Researcher: The target is the CutA1 divalent ion tolerance protein from Parvibaculaceae.

Target sequence: MSEDALLFIYTTVGDMDAAERIATALVEPGLAACVNIYPGMRSVYRWQGKVEIDEEVSLFIKVPAALSARAMEEVRRLHPYDVPALLEIPLGRVDGDYLAWAKEQTREQRY

Starting nanobody, numbered sequentially along its chain: QWQLVESGGGLVQAGGSLRLSCTASGFTLSKYNTGWYRQTAGNEREWVAFILRDGVTIYADSVKGRFTISRDNAKNTVYLQMNSLKPEDTAVYYCATDGRGIGGKTSWGQGTPVTVSS

Folding the sequences together gives this model.
Amino acid sequence: MSEDALLFIYTTVGDMDAAERIATALVEPGLAACVNIYPGMRSVYRWQGKVEIDEEVSLFIKVPAALSARAMEEVRRLHPYDVPALLEIPLGRVDGDYLAWAKEQTREQRY
Amino acid sequence: QWQLVESGGGLVQAGGSLRLSCTASGFTLSKYNTGWYRQTAGNEREWVAFILRDGVTIYADSVKGRFTISRDNAKNTVYLQMNSLKPEDTAVYYCATDGRGIGGKTSWGQGTPVTVSS
Repeated sequence: MSEDALLFIYTTVGDMDAAERIATALVEPGLAACVNIYPGMRSVYRWQGKVEIDEEVSLFIKVPAALSARAMEEVRRLHPYDVPALLEIPLGRVDGDYLAWAKEQTREQRY
Repeated sequence: QWQLVESGGGLVQAGGSLRLSCTASGFTLSKYNTGWYRQTAGNEREWVAFILRDGVTIYADSVKGRFTISRDNAKNTVYLQMNSLKPEDTAVYYCATDGRGIGGKTSWGQGTPVTVSS
């Protein structure tokens, strides 16, 4: 994957207040270009032998590949959970104008 | 049970200072990211400042350079020093901690009002 490629970091949190705090803390310093926040997500998982259903908030964090490791570490530090879902999702083709915009939003952190 | 109690709010003139306190009971505050949100009438809550488990502090752009968050682990208390206050800082200030475990929700105090007069 090119170091100039764009990718997502995917994570989930318990509510919108936590999601917005993480999103703004990444975007304001230019560590991420954009964060899409999706409330009303339902998680289904097994915990202590029981299948649980929980309501969470999904975050898709758009970063250049060059910043992904730094952004992941910052998300981990900001994250409420002890063991958060932190997943890197590579992207295929990205619209050229959008990629240029995303790189501009993160320009200072890349240098 | 887990409780957060804020204090230190009040009326202050623009340019003045206030120090808010938030004392936790029922849990060790330093095990969780902890901080402050504020809410003005008719608006959603917005985060203001947080002190992370490892001691790193973060601030919303609107308060950088004016507000300072700190934590006293022996007193199980987090503080928000608010300097150079502006009328736009008028809000109810809420202490908040990250929730317990996977899926945990933000925990809130009852709020302490701050009014900054022009």

All structures and binding changes here are computed, not measured.

The first round combines V56S and T106P. Binder V56 rests against target R77, and binder T106 hydrogen-bonds to target D15 through backbone and side chain. How does affinity respond?

Modeller: Predicted affinity falls sharply, with no reliable pose. Proline lacks both a hydroxyl and a backbone NH, which may cost the D15 bonds, but this round cannot separate the mutations.

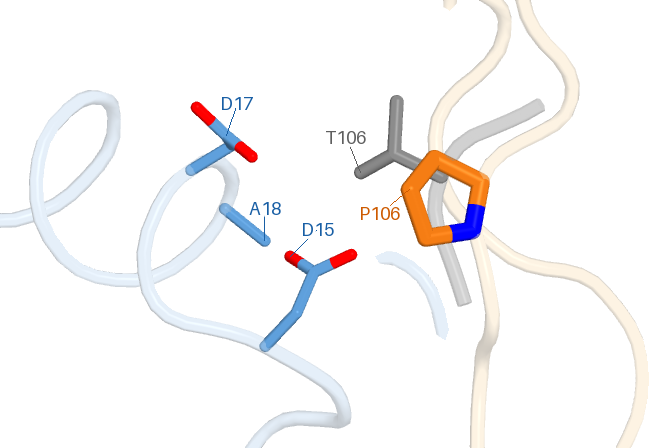
T106P overlaid on the earlier pose near target D15, with the old side chain gray, the new orange and target residues blue. These views use one predicted model apiece and draw its polar contacts as dashes; a bond that most other predictions lack is treated as absent in the text.

Researcher: In CDR3, the backbone of G103 hydrogen-bonds to target Y81. Does binding go down with G103P?

Modeller: Yes, predicted binding drops steeply, and the placement becomes uncertain. Proline's ring probably disrupts the backbone arrangement that bond needs.

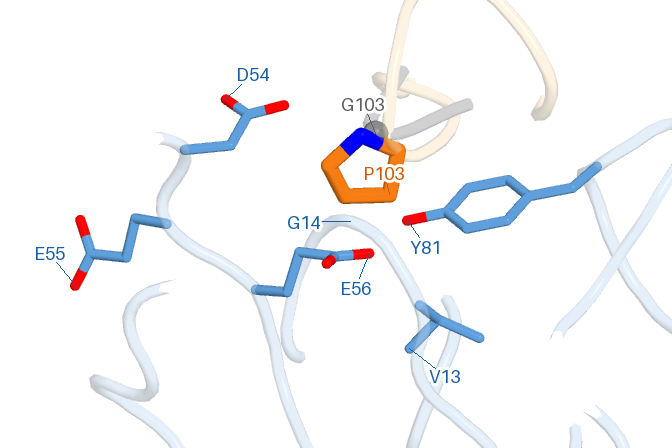
G103P overlaid on the earlier pose near target G14 and Y81.

Researcher: Binder R53 bonds to the backbone of target H79, while binder G101 only grazes target Y81. Does R53L with G101V improve recognition?

Modeller: No, modelled recognition is far worse, without a dependable pose. Leucine's side chain cannot make that hydrogen bond, though valine may also contribute.

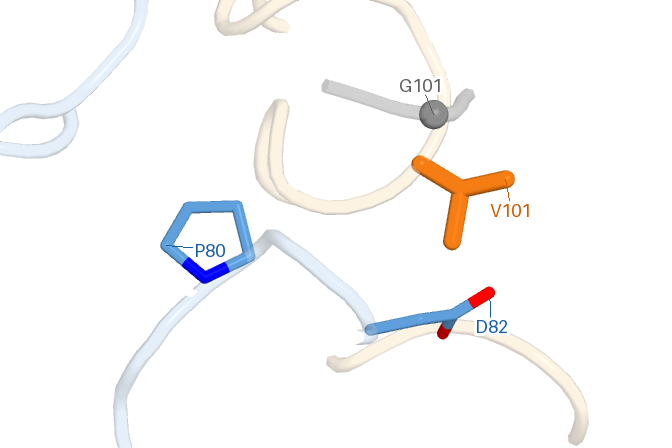
G101V overlaid on the earlier pose near target P80 and D82.

Researcher: Beside G101, binder I102 lies against target Y81. Tell me if G101R with I102R compromises binding.

Modeller: It doesn't; predicted binding strengthens, and this becomes the working design. R101 meets target W47 and forms a salt bridge with E52. R102 lies against target Y45 and Y81 and pairs with E56. Arginine plausibly suits this patch by laying a long side chain against rings while reaching acids. Binder R100 also gains contact with target D82, and binder N33 with target H79.

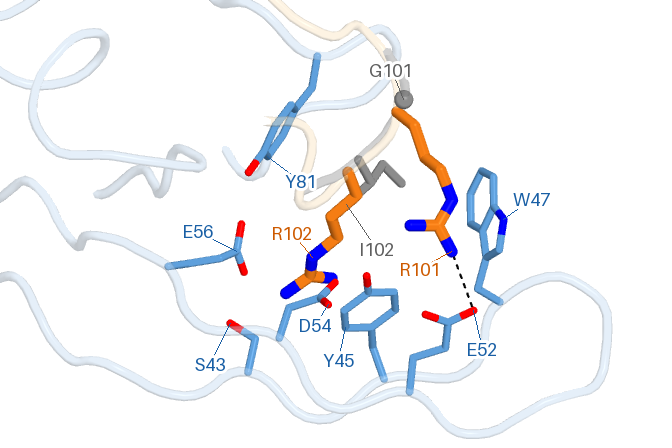
G101R and I102R among target Y45, W47, E52, E56 and Y81.

Researcher: In CDR2, R53 now bonds to the backbones of target H79 and P80. What does R53T do to affinity?

Modeller: Computed affinity decreases greatly, and no convincing pose emerges. Threonine is probably too short to reach those atoms, and it removes a positive charge.

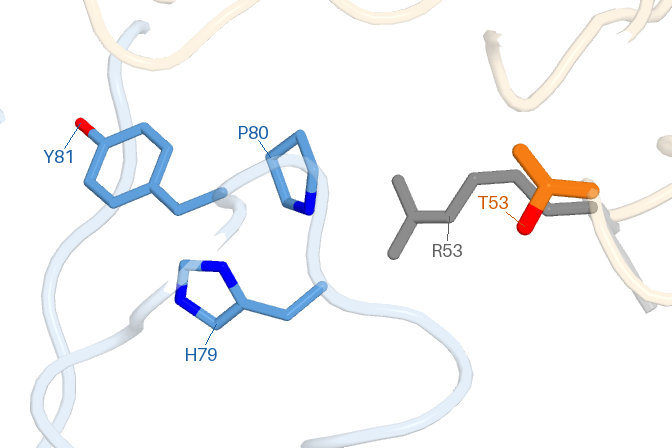
R53T beside target H79, P80 and Y81.

Researcher: Binder F50 contacts target R21, and binder I58 contacts target L78. Is binding lower after F50Y with I58L?

Modeller: Yes, far lower in the prediction, with no trustworthy pose. An extra hydroxyl or shifted branch may fit poorly against these helical residues; either could be responsible.

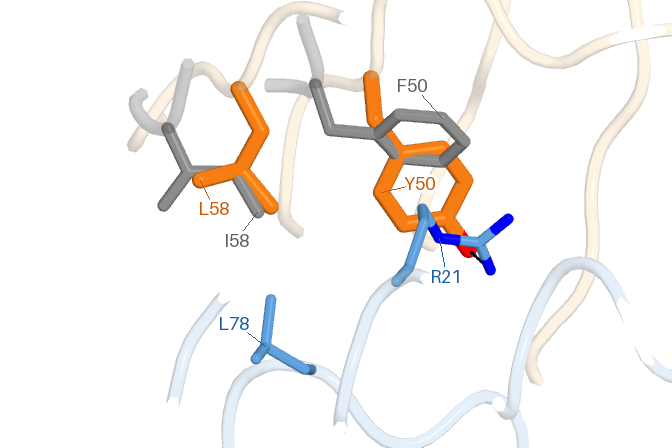
F50Y and I58L beside target R21 and L78.

Researcher: Binder R100 lies against target D82, making a salt bridge and a backbone-to-backbone hydrogen bond. Does R100H give better recognition?

Modeller: No, predicted recognition worsens greatly. Histidine keeps no consistent target contact. Binder R101 also loses target W47 and E52, and binder L52 loses target L78. This suggests that arginine's hold on D82 steadies the wider interface.

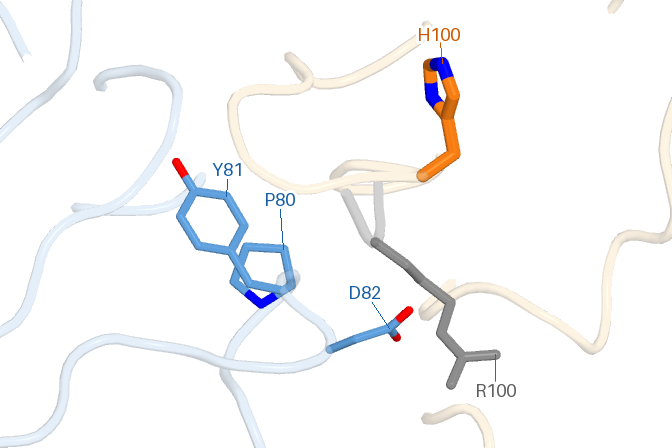
R100H beside target P80, Y81 and D82.

Researcher: Binder L52 nestles against target R77 and L78. Does L52Y compromise binding?

Modeller: Yes, modelled binding suffers badly, leaving the pose unresolved. Tyrosine may be too bulky to sit against this helix.

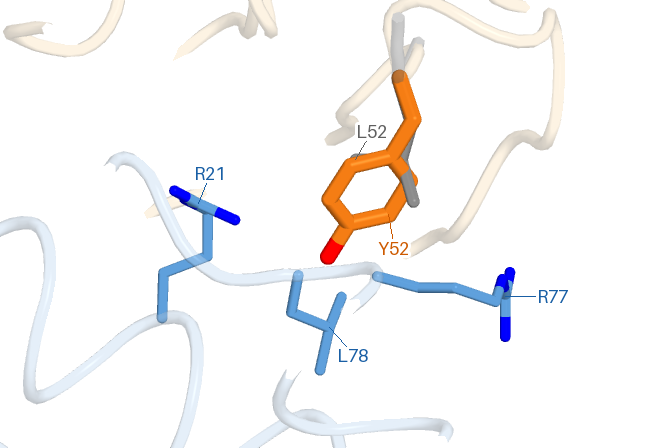
L52Y overlaid on the earlier pose near target R21, R77 and L78.

Researcher: F50S and T106N alter the residues touching target R21 and D15, respectively. Evaluate their effect on affinity.

Modeller: Expected affinity is much lower, with no reliable placement. Serine gives up the aromatic surface, and asparagine may not reproduce threonine's bonding geometry. Their separate costs are unknown.

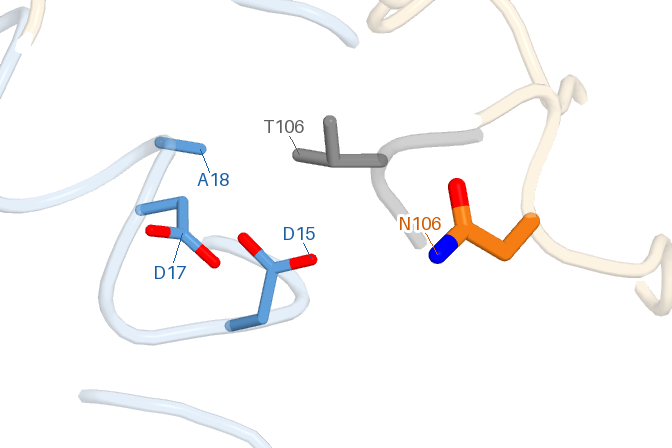
T106N overlaid on the earlier pose near target D15, D17 and A18.

Researcher: Binder D54 forms a salt bridge with target R77, which binder V56 also touches. Does binding fall with D54S and V56I?

Modeller: Yes, predicted binding falls a long way, and the pose is uncertain. The lost charge, the added bulk, or both could explain it.

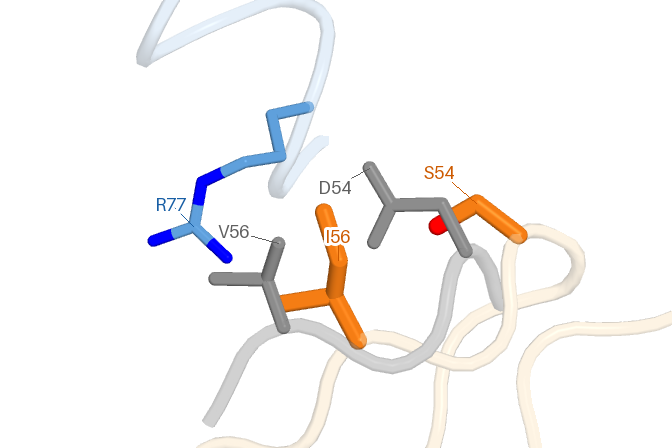
D54S and V56I beside target R77.

Researcher: In CDR1, N33 hydrogen-bonds to the backbones of target L78 and H79. Is recognition improved by N33L?

Modeller: No, computed recognition is much poorer, without a credible pose. Leucine is similar in size but lacks the amide, so the hydrogen bonds probably matter.

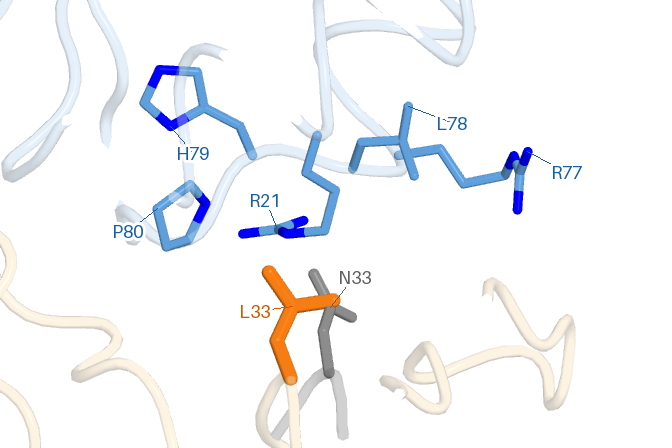
N33L beside target L78, H79 and P80.

Researcher: D54I and T106I replace polar partners of target R77 and D15. Tell me whether binding suffers.

Modeller: It does, severely, in the prediction, and no clear pose remains. Isoleucine supplies neither a charge nor a hydroxyl, so either loss could matter.

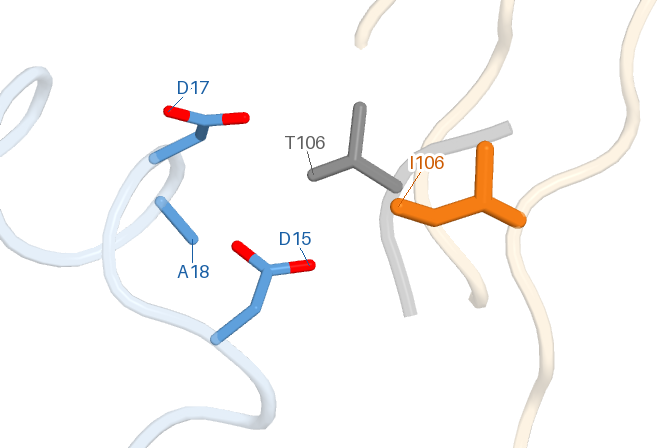
T106I beside target D15, D17 and A18.

Researcher: Binder R102 touches target Y45 and Y81 and pairs with target E56. How does R102E affect affinity?

Modeller: Predicted affinity drops heavily, with no dependable placement. Glutamate is likely repelled by the acidic patch that arginine complements.

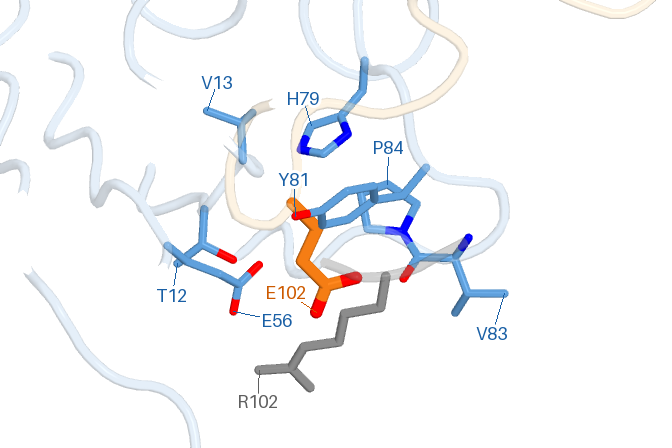
R102E overlaid on the earlier pose near target E56 and Y81.

Researcher: Binder D98 forms a salt bridge with target R21 and touches target P80. Does binding go down after D98E?

Modeller: No, predicted binding goes up instead, and D98E joins the working design. Glutamate keeps both contacts. Binder R53 gains a salt bridge with target D82, while binder N33 loses its bond to target H79. The extra reach may let the loops settle better, but the contacts don't clearly explain the gain.

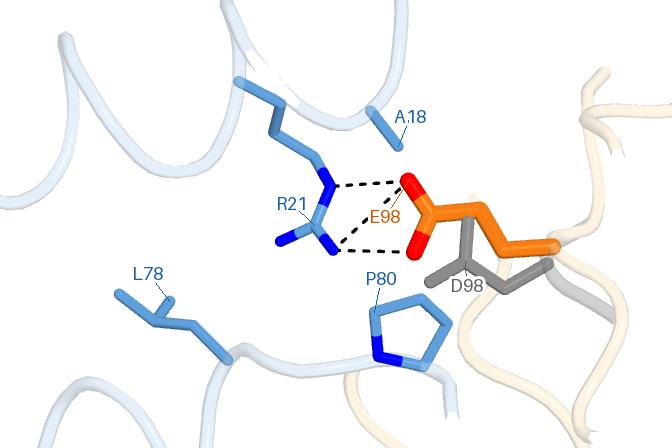
D98E beside target R21 and P80.

Researcher: Binder G103 still bonds to target Y81 through its backbone. Does G103N confer better recognition?

Modeller: No, modelled recognition is about the same, so the working design keeps glycine. Asparagine preserves that bond and adds one to target D54, but binder R102 loses a backbone bond to target Y45. These changes may cancel out.

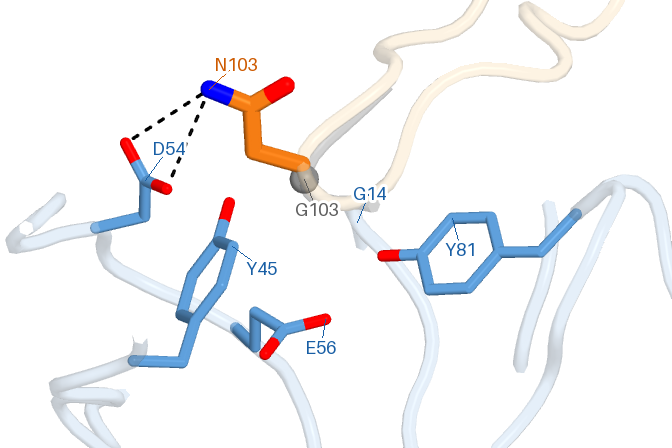
G103N beside target Y45, D54 and Y81.

Researcher: Binder R53 now engages target D82 and the Y81 backbone, while binder V56 rests on target R77. Does R53K with V56S compromise binding?

Modeller: No, the pair is predicted to strengthen it, and both enter the working design. K53 bonds to the target H79 backbone, S56 hydrogen-bonds to target R77, and binder I58 gains contact with target R21. Lysine, unlike threonine or leucine, remains a long, positive donor, and serine offers arginine a polar partner. Neither earns the credit alone, though T106P now looks the likelier culprit in the first round.

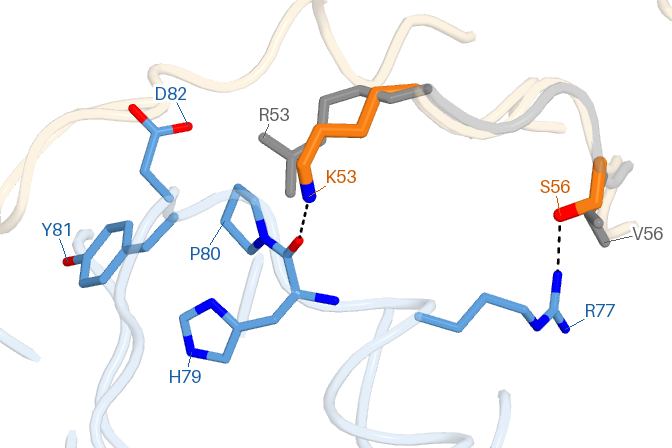
R53K and V56S beside target R77, H79 and D82.

Researcher: Which design is best overall?

Modeller: The one carrying R53K, V56S, D98E, G101R and I102R, predicted to bind far better than the start: QWQLVESGGGLVQAGGSLRLSCTASGFTLSKYNTGWYRQTAGNEREWVAFILKDGSTIYADSVKGRFTISRDNAKNTVYLQMNSLKPEDTAVYYCATEGRRRGGKTSWGQGTPVTVSS

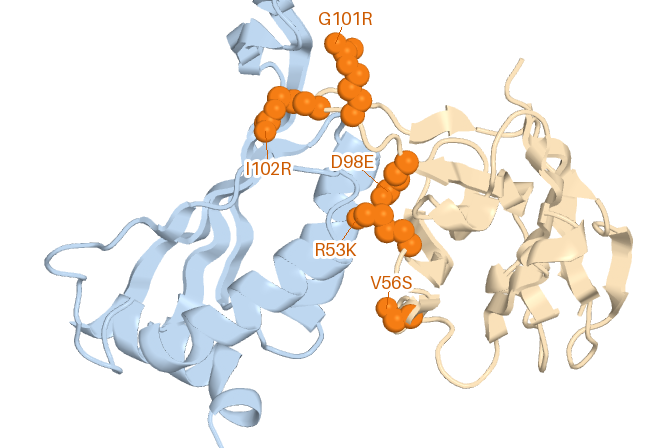
The final complex, with the target pale blue, the binder pale orange and side chains differing from the start as orange spheres.

Researcher: What does this target want from a binder?

Modeller: The predictions favor arginines at CDR3 positions 100 to 102, facing an acidic, aromatic target surface that includes D82, E52, W47, Y45 and Y81. They prefer glutamate at binder 98, opposite target R21.

Along target R77 to H79, they favor a binder with an amide at 33, leucine at 52, and a long, positive side chain at 53, best as lysine together with serine at 56. Keeping binder F50, D54, I58 and T106 looks prudent, though that evidence comes only from paired mutations, and D54's salt bridge is absent from the final model. The binder's Y37, R45 and W108 meet target D17, its W47 meets target R21, and its K105 meets target G14, but these positions are untested.

The predictions argue against proline at binder 103 and probably 106, an acid at 102, histidine at 100, a bulky ring at 52, a short side chain at 53, and hydrophobic replacements for side chains that hydrogen-bond to the target's backbone.